Shaping an antibody against a DUF2470 domain-containing protein

A leucine, flanked by glycine and proline on a loop, is the landmark of this site. It belongs to our target, a DUF2470 domain-containing protein from Microbacteriaceae, of which the sequence may be just one domain. The binder is an antibody Fv. Every structure and binding outcome here comes from computation, and none from measurement.

Target: MTAFEPDVVAAILSHMNNDHPDDNLVIVRAFGAPDAERAAMVDLDTVGGTWTAWLVPEDETVQVVIPWPAGTIATRGEVRREIVALYDAASSALGLPARDHVG

Starting design: VH: EVQLVESGGDLVKPGGSLKLSCAASGFTFNLYIMSWVRQTPDKRLEWVATILPLGGLTYYPDTVKGRFTISRDNAKNTLYLQMSSLKSEDTAMYYCTRLGGNDKNKNQARTYWGQGTSVTVSS VL: NIMMTQSPSSLAVSAGEKVTMNCKSSQSLYFRIHDIDFLAWYQQKPGQSPKLLIYWASNRASGVPDRFTGSGSGTDFTLTISSVQTEDLAVYYCHQYYRLSSWTFGGGTKLEIK

The predicted pose of the binder on its target:
Amino acid sequence: MTAFEPDVVAAILSHMNNDHPDDNLVIVRAFGAPDAERAAMVDLDTVGGTWTAWLVPEDETVQVVIPWPAGTIATRGEVRREIVALYDAASSALGLPARDHVG
Amino acid sequence: EVQLVESGGDLVKPGGSLKLSCAASGFTFNLYIMSWVRQTPDKRLEWVATILPLGGLTYYPDTVKGRFTISRDNAKNTLYLQMSSLKSEDTAMYYCTRLGGNDKNKNQARTYWGQGTSVTVSS
Amino acid sequence: NIMMTQSPSSLAVSAGEKVTMNCKSSQSLYFRIHDIDFLAWYQQKPGQSPKLLIYWASNRASGVPDRFTGSGSGTDFTLTISSVQTEDLAVYYCHQYYRLSSWTFGGGTKLEIK
Repeated sequence: MTAFEPDVVAAILSHMNNDHPDDNLVIVRAFGAPDAERAAMVDLDTVGGTWTAWLVPEDETVQVVIPWPAGTIATRGEVRREIVALYDAASSALGLPARDHVG
Repeated sequence: EVQLVESGGDLVKPGGSLKLSCAASGFTFNLYIMSWVRQTPDKRLEWVATILPLGGLTYYPDTVKGRFTISRDNAKNTLYLQMSSLKSEDTAMYYCTRLGGNDKNKNQARTYWGQGTSVTVSS
Repeated sequence: NIMMTQSPSSLAVSAGEKVTMNCKSSQSLYFRIHDIDFLAWYQQKPGQSPKLLIYWASNRASGVPDRFTGSGSGTDFTLTISSVQTEDLAVYYCHQYYRLSSWTFGGGTKLEIK
């Protein structure tokens, strides 16, 4: 099973892009686009997430596909857990301050 | 407790090849960006290569692009630098580096350097 | 590439004196998301590998004495040693890691004790 219901995907993407746009950037800089200046999450499934990253100096775009740290997952709650795990791993790899995950 | 131990440095002739290794311990290796940095005899530090945590993406300055290949074996916690078409200007101490760390207690964000391995390219 | 310019290239002072050295980048190193600058200072004593002194421009690494102070933001950064000790004999380097695909270092400042 490689897909979530479209409404679940849309809700998660809306949340990441509206409420956590800076998290997207941190994640893609660590795992696929180290020079990105903007990023948005554009898809997800049971095996990973997909982001678009905007590069400087030419403002090109690339897609970054990142597998979930835990491997294949099944539930919306697991997606949230995995995104938090990706952010924590990205923050550590980039040498950024730890973030409080309340909220 | 983080340790980075480089090996494989040697004396080689121009045009030769050499493979450097860096054994890593004390951290979850596959979560970190790793780099090679060299120090030339005039004591300048020059970035040589970077590899992202999963090993698929690599970056190089123009001075070594096409001649050097960074790689990693996440199962063995080992970073590599394959060097070919070596030139006298590649003579340097080569350091394995890891940037960062989780700063859950605010004083753990650190950059780590190994002790280095010496490469001399000379006729 | 982000160019890093360090000054002075060398200096000699008596123990107990204040030392200031500078690092300038050709582009801003400021990362607004975390309100930090991607600038580090390293100390390299004779015969040793570089050691981290300062990260995020102004944060001392664990075990670094209070006499070392990093300051500045954006493109202009300063390392200050308030009262130099004989063991501070070293070369000091600044390092930008804003561009993870193209790290650059300053040329170093050699500190000697008279």

Binder residues carry HC for heavy chain or LC for light chain, numbered sequentially along each, and all other residues are the target's. The landmark is Leu96, which starts out among aromatic LC side chains. HC meets the helix around Ser92 and the turn after Phe31, while the third LC loop faces Asp35 and Glu37. Each design is made from, and compared with, the best so far, called the incumbent.

Q: How is predicted binding affected by LC F38M?

A: Positively, and this design becomes the incumbent. In the first LC loop, methionine rests against Leu96 as phenylalanine did. Elsewhere, LC Phe31 gains contact with Arg29, and HC Lys104 forms a salt bridge with Asp88. A flexible chain may keep the hydrophobic contact while letting its neighbours settle better than a rigid ring allows.

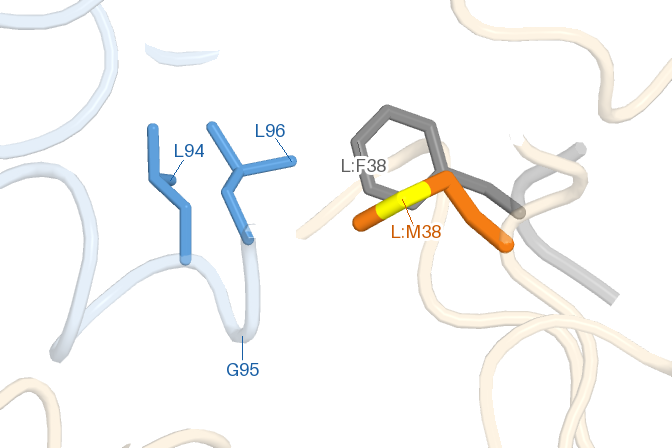
LC F38M beside Leu94, Gly95 and Leu96, with the old side chain gray, the new one orange and the target's residues blue. In every panel, a dashed line is a polar contact in that particular model; the text goes by what most predictions agree on, which may be fewer bonds.

Q: Does HC L31M represent an improvement in predicted binding?

A: No, it is neither better nor worse, and the incumbent stays. This position in the first HC loop touches helical Ala89 with either side chain, so a small methyl group seems content with either greasy partner. A new hydrogen bond from LC His34 to Tyr87 brings no evident benefit.

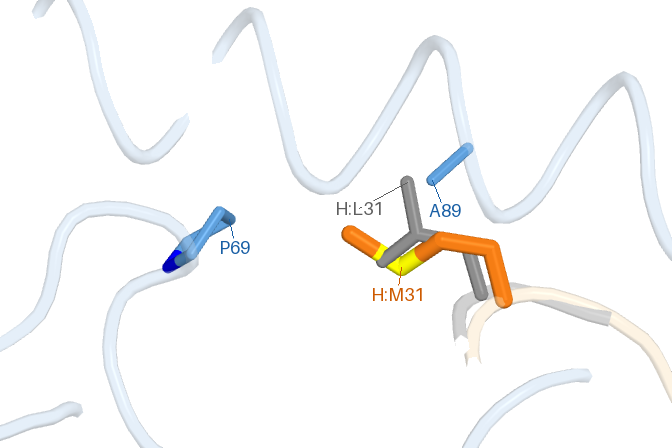
HC L31M near Pro69 and Ala89.

Q: What is the verdict on HC K104W and N107H with LC W56G: tighter, looser or the same?

A: Far looser, by prediction, and the antibody finds no reliable placement. In the incumbent, HC Lys104 pairs with Asp88, and HC Asn107 touches Pro97 and hydrogen-bonds to the Ala98 backbone. LC Trp56, in the second loop, covers Gly95 through Pro97 and bonds to the Gly95 backbone. Stripping away that broad ring is a plausible cause, though the changes cannot be judged separately.

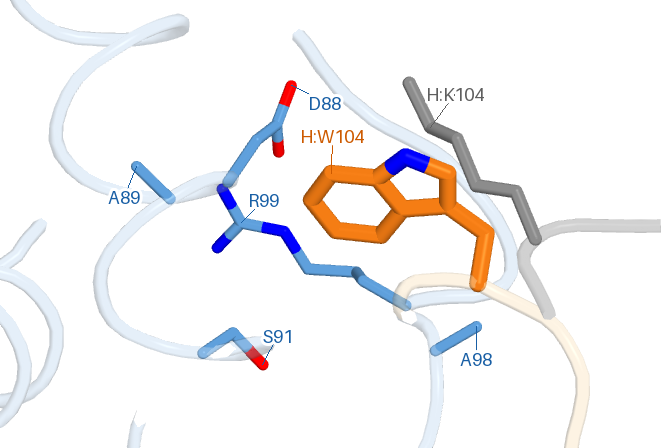
HC K104W with Asp88, Ala89 and Ala98 among the residues around it.

Q: With HC G100R plus LC F31M and H34T, does the antibody still hold on as well?

A: No, it is predicted to hold far less well, with no trustworthy arrangement on the target. HC Gly100, in the third loop, only grazes Ser92 through Gly95, where arginine may lack room. LC Phe31 lies against Arg29 and Leu96, and LC His34 against Leu96 and Pro97, so both replacements remove rings from around the landmark. Crowding, lost packing or both could be responsible.

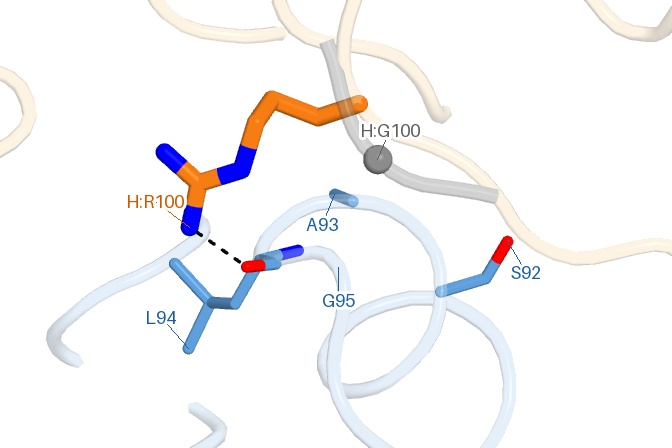
HC G100R facing Ser92, Ala93, Leu94 and Gly95.

Q: Are HC L57N, L99V and A109Q a help, a hindrance or neither?

A: A predicted help, and all are carried into the new incumbent. In the second HC loop, HC Leu57 presses on Gly32, whereas asparagine merely brushes Phe31 and Gly32. In the third, valine skims Ser92 and Ala93 as leucine did, and glutamine keeps alanine's contact with Gly95. HC Asn102 even loses a backbone hydrogen bond to Ser92. Polar amides may suit the exposed backbone of these glycines, but the contacts do not explain the gain.

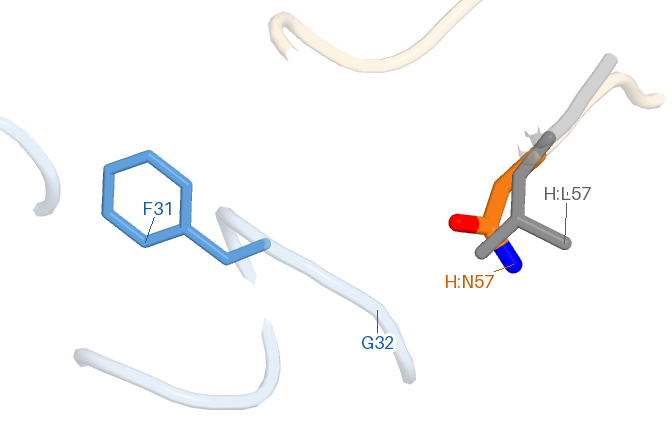
HC L57N beside Phe31 and Gly32.

Q: What do HC N57A and V99L with LC M38F do to predicted affinity?

A: They reduce it greatly. HC Ala57 loses asparagine's light touch on Phe31 and Gly32, HC Leu99 only grazes Ala93, and LC Phe38 meets Leu96 as methionine did. HC Asn102 regains its bond to Ser92, to no avail. Restoring phenylalanine undoes an earlier gain and may account for part of the drop.

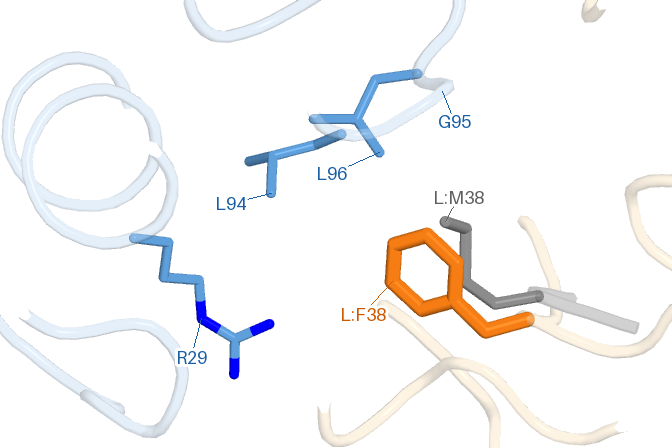
LC M38F among Arg29, Leu94, Gly95 and Leu96.

Q: How is binding affected by HC N102S and Q109P with LC H34Y?

A: Very negatively, in the prediction. Serine at HC 102 keeps contact with Ser92 but gives up asparagine's contact with Ala98 and its hydrogen bond to the Leu96 backbone. Proline at HC 109 leaves Gly95 and may constrain its own loop. LC Tyr34 retains histidine's packing on Leu96 and Pro97 and adds a bond to Tyr87, while HC Leu31 picks up Ala89. The third HC loop's losses seem to outweigh these additions.

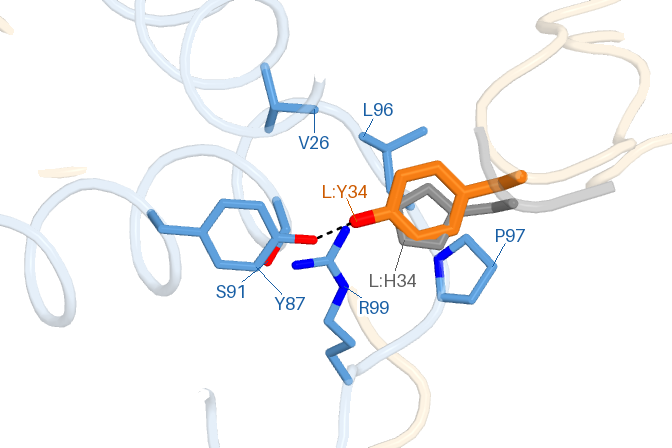
LC H34Y near Tyr87, Leu96 and Pro97.

Q: Does HC L52A represent an improvement?

A: No, a large predicted regression. HC Leu52 reaches from the second loop to Phe31 and Gly32, where a target helix ends, and alanine has no lasting contact. HC Ile33 picks up Ala30, while LC Ile33 slips off Leu25. Since this change comes alone, leucine's hydrophobic reach appears important for seating the antibody.

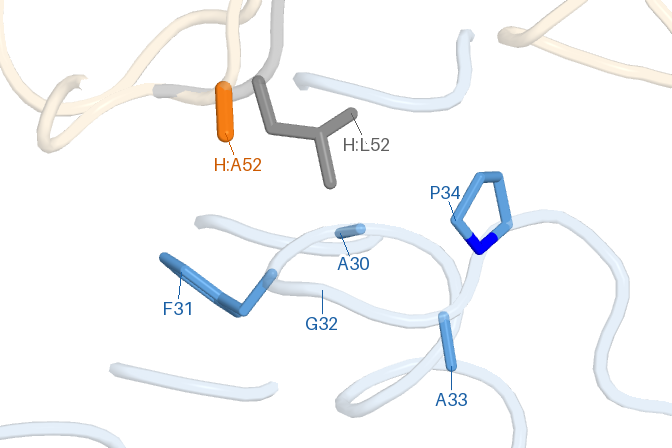
HC L52A facing the stretch from Ala30 to Pro34.

Q: What is the verdict on HC L52I and N57S with LC M38F: tighter, looser or the same?

A: Much looser, as modelled. HC Ile52 keeps Phe31 but misses Gly32, as does the faint touch of HC Ser57. LC Phe38 adds Leu94 to its Leu96 contact. Other gains include a salt bridge from LC Arg99 to Asp35, but HC Tyr32 loses its bond to Ser92 and LC Leu100 leaves Pro34. Isoleucine branches nearer the backbone than leucine and may fit the turn poorly, though the blame cannot be assigned.

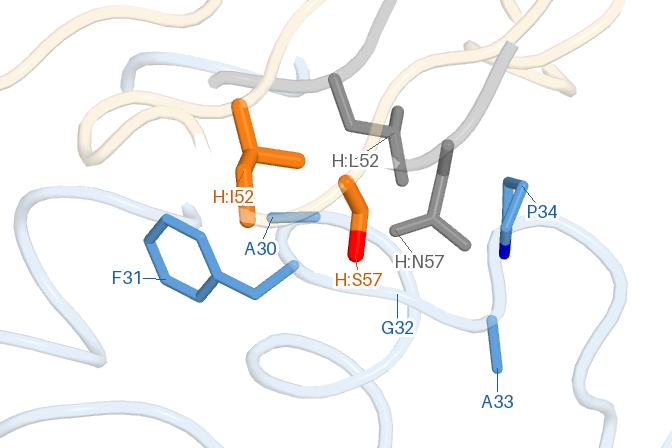
HC L52I and N57S beside Phe31, Gly32 and Pro34.

Q: With HC V99L alone, does the antibody still hold on as well?

A: Yes, about as well by prediction, so the incumbent keeps valine. Valine skims Ser92 and Ala93, leucine only Ala93, and the HC Asn102 bond to Ser92 returns. This marginal position accepts either, suggesting that the earlier gain and loss involving it came mainly from the accompanying changes.

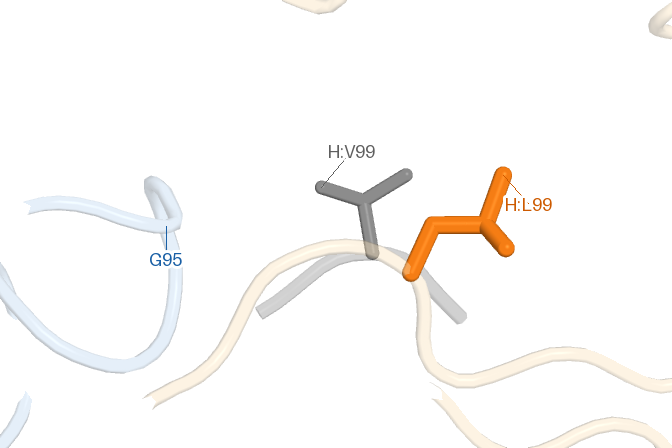
HC V99L near Gly95.

Q: Are HC K104Q and LC Y98F a help, a hindrance or neither?

A: Neither, really, in the prediction, and the incumbent stands. HC Lys104 by now rests on Ala98, a contact glutamine gives up, while HC Lys106 gains a backbone bond to that residue. In the third LC loop, tyrosine lightly touches Arg29 and Glu37, and phenylalanine only Arg29. Neither the lysine's charge nor the tyrosine's hydroxyl looks essential.

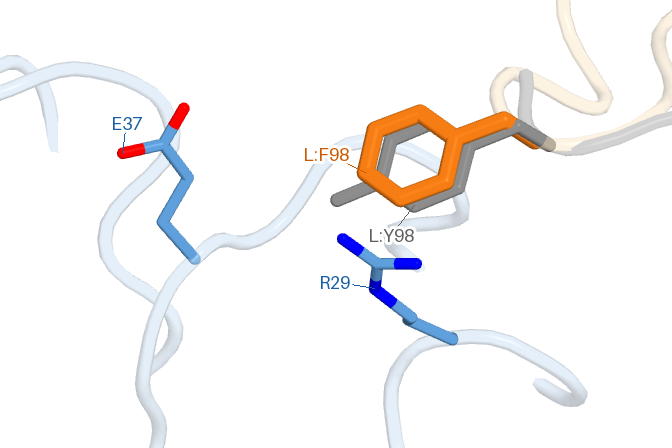
LC Y98F beside Arg29 and Glu37.

Q: What does LC I33L do to predicted affinity?

A: It reduces it. Both isomers sit in the first LC loop against helical Asp22 and Leu25, but with leucine the neighbouring LC Arg32 loses its salt bridge to Asp22. Isoleucine's branching close to the backbone may hold the loop in a shape that presents the arginine.

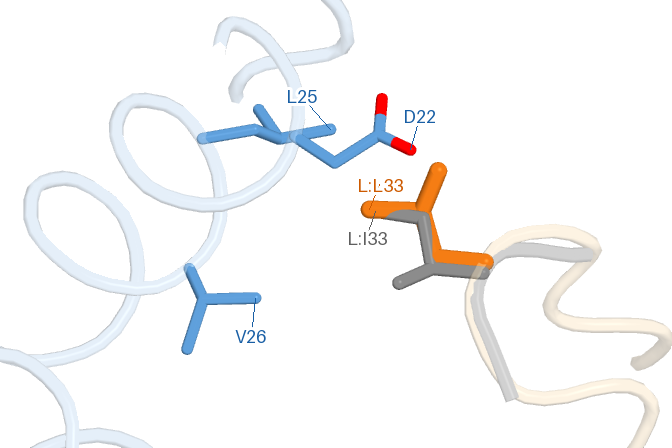
LC I33L against Asp22, Leu25 and Val26.

Q: How is binding affected by HC I33V and N102I with LC R99Q?

A: Very negatively, as computed. In the first HC loop, valine keeps isoleucine's contact with Ala93. HC Ile102 still touches Ser92 and Ala98 but has no amide for the Leu96 backbone. LC Gln99 abandons arginine's salt bridge to Glu37, although it also escapes the nearby positive charge of Arg29. HC Leu52 comes off Phe31 too. The lost polar pairings are plausible causes, but neither is isolated.

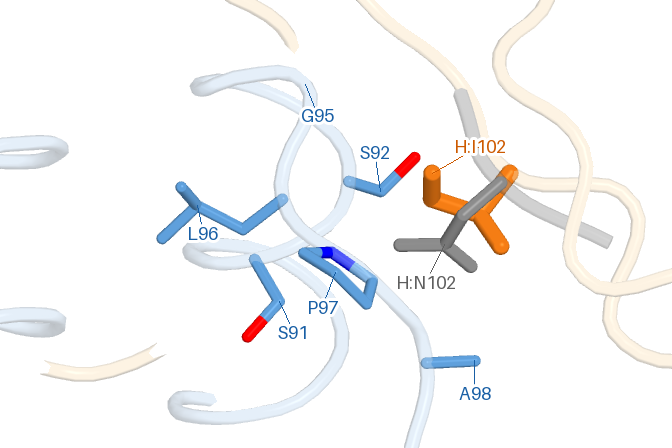
HC N102I near Ser92, Leu96 and Ala98.

Q: Does LC Y98D represent an improvement?

A: No, predicted binding is much the same, and tyrosine stays. Its glancing contacts with Arg29 and Glu37 vanish, and aspartate forms no salt bridge with Arg29. HC Leu31 gains Ala89 and HC Asn102 bonds to Ser92, while LC Ile33 leaves Leu25. Having accepted both phenylalanine and aspartate, this side chain appears to carry little load.

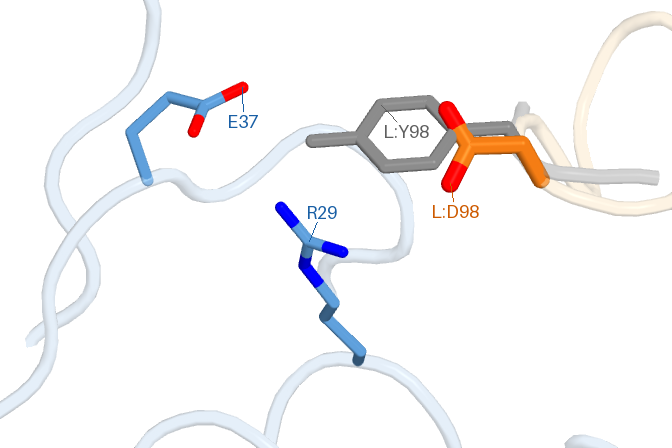
LC Y98D near Arg29 and Glu37.

Q: What is the verdict on HC G101M with LC W56F: tighter, looser or the same?

A: Looser, by prediction. HC Met101 keeps glycine's backbone-to-backbone bond with Ser92, drops its other bond to that residue, and adds packing on Ser92, Gly95 and Leu96. LC Phe56 still covers Gly95 through Pro97, but lacks the ring NH that tryptophan can offer the Gly95 backbone. LC Leu100 also leaves Pro34. Extra hydrophobic contact apparently fails to repay the lost bonds, though either change could be at fault.

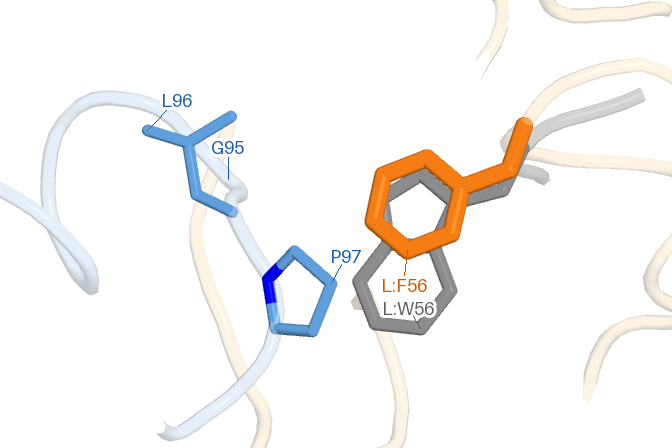
LC W56F over Gly95, Leu96 and Pro97.

Q: With HC P53G and G55T, does the antibody still hold on as well?

A: Yes, and it is predicted to hold even better, making this the incumbent. In the second HC loop, glycine gives up proline's packing on Phe31 and only brushes it and Ala30. Threonine, replacing a glycine with no lasting contact, hydrogen-bonds to the Phe31 backbone and nestles against Phe31 and the strand residue Ile66. HC Lys106 gains a backbone bond to Ala98, while HC Ile33 leaves Ala93. Threonine's hydroxyl and methyl suit this mixed surface, and removing proline may let it get there, so the pair shares the credit.

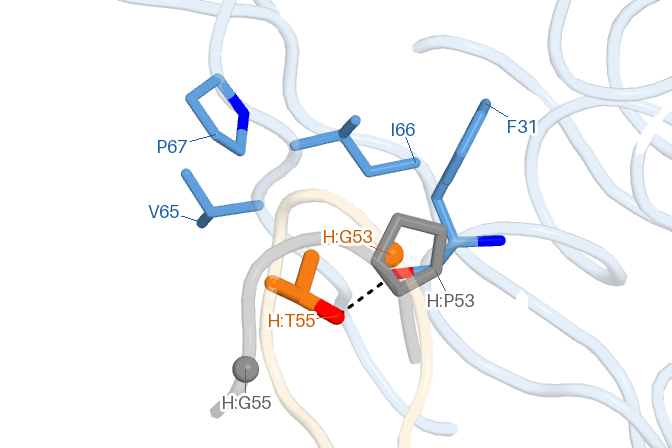
HC G55T and P53G near Phe31, Ile66 and Pro67, with the old binder laid onto the new pose.

Q: Is HC L54F a help, a hindrance or neither?

A: A large hindrance to predicted binding. HC Leu54 lies against Phe31 and Pro67, and phenylalanine extends this to Pro69 and Leu86, while HC Asn102 gains contact with Ser92. However, HC Thr55 comes away from Ile66 and HC Lys106 loses its bond to Ala98. The bigger ring may shift the antibody out of its better fit, even while touching more of the target.

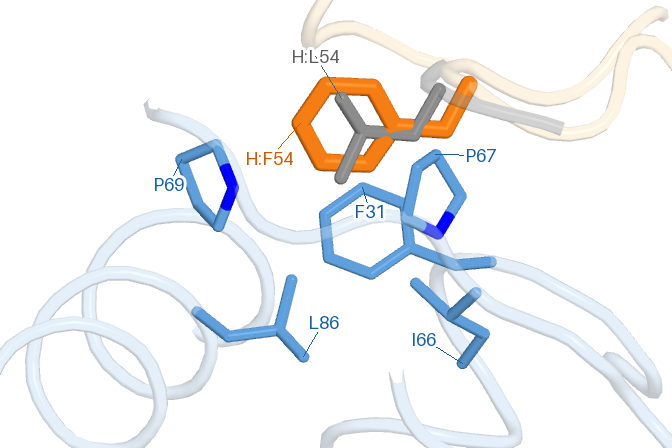
HC L54F among Phe31, Ile66, Pro67, Pro69 and Leu86.

Q: What does LC R99F do to predicted affinity?

A: It reduces it. LC Arg99 rests on Asp35, hydrogen-bonds to its backbone and forms a salt bridge with Glu37. Phenylalanine keeps only the packing on Asp35. Those polar interactions seem worth more than relief from the like charge of Arg29, which also fits the poor showing of the design with glutamine here.

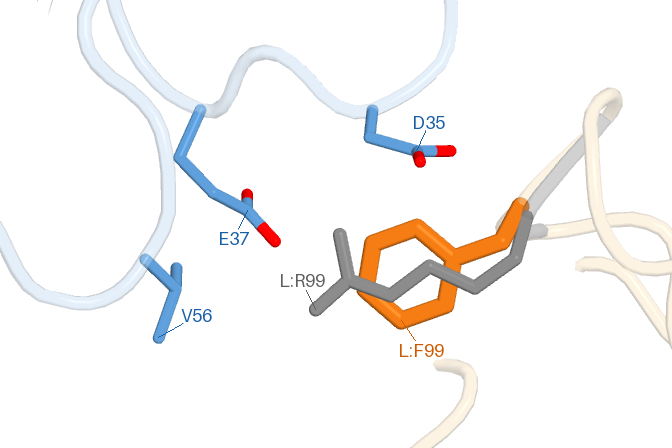
LC R99F beside Asp35, Glu37 and Val56.

The best design overall is the incumbent carrying LC F38M with HC P53G, G55T, L57N, L99V and A109Q. Its interface is modelled with confidence, and it is predicted to bind far better than the start.

Final design: VH: EVQLVESGGDLVKPGGSLKLSCAASGFTFNLYIMSWVRQTPDKRLEWVATILGLTGNTYYPDTVKGRFTISRDNAKNTLYLQMSSLKSEDTAMYYCTRVGGNDKNKNQQRTYWGQGTSVTVSS VL: NIMMTQSPSSLAVSAGEKVTMNCKSSQSLYFRIHDIDMLAWYQQKPGQSPKLLIYWASNRASGVPDRFTGSGSGTDFTLTISSVQTEDLAVYYCHQYYRLSSWTFGGGTKLEIK

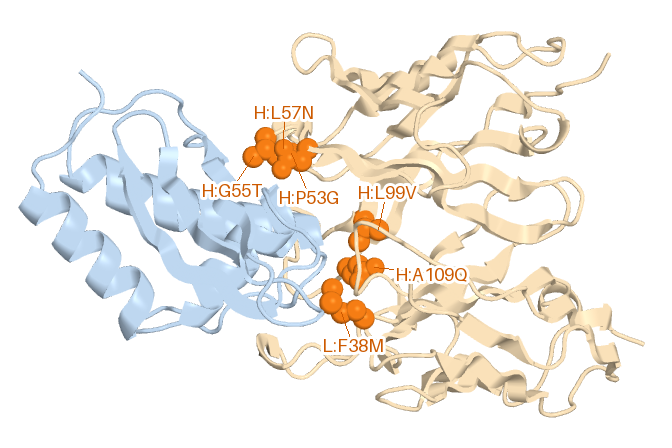
The whole final complex, with the target pale blue, the binder pale orange and side chains that differ from the start as orange spheres.

What, then, does this target want? Around Leu96, the predictions favor flexible methionine at LC 38. They also favor keeping LC Trp56, the rings of LC Phe31 and His34, and HC Gly100, Gly101 and Asn102, although these are only changed in groups. Around Phe31 and Gly32, they favor leucines at HC 52 and 54, glycine at HC 53 paired with threonine at HC 55, and probably HC Asn57, which bonds to the Gly32 backbone in the final model. The acidic residues call for arginines: LC Arg99 for Asp35 and Glu37, and LC Arg32, with LC Ile33 beside it, for Asp22.

HC 31, HC 99, HC 104 and LC 98 show some tolerance. The predictions argue against shrinking HC Leu52, enlarging HC Leu54 to a ring, swapping LC Ile33 for leucine, or trading salt bridges and bonds to the target's backbone for hydrophobic bulk.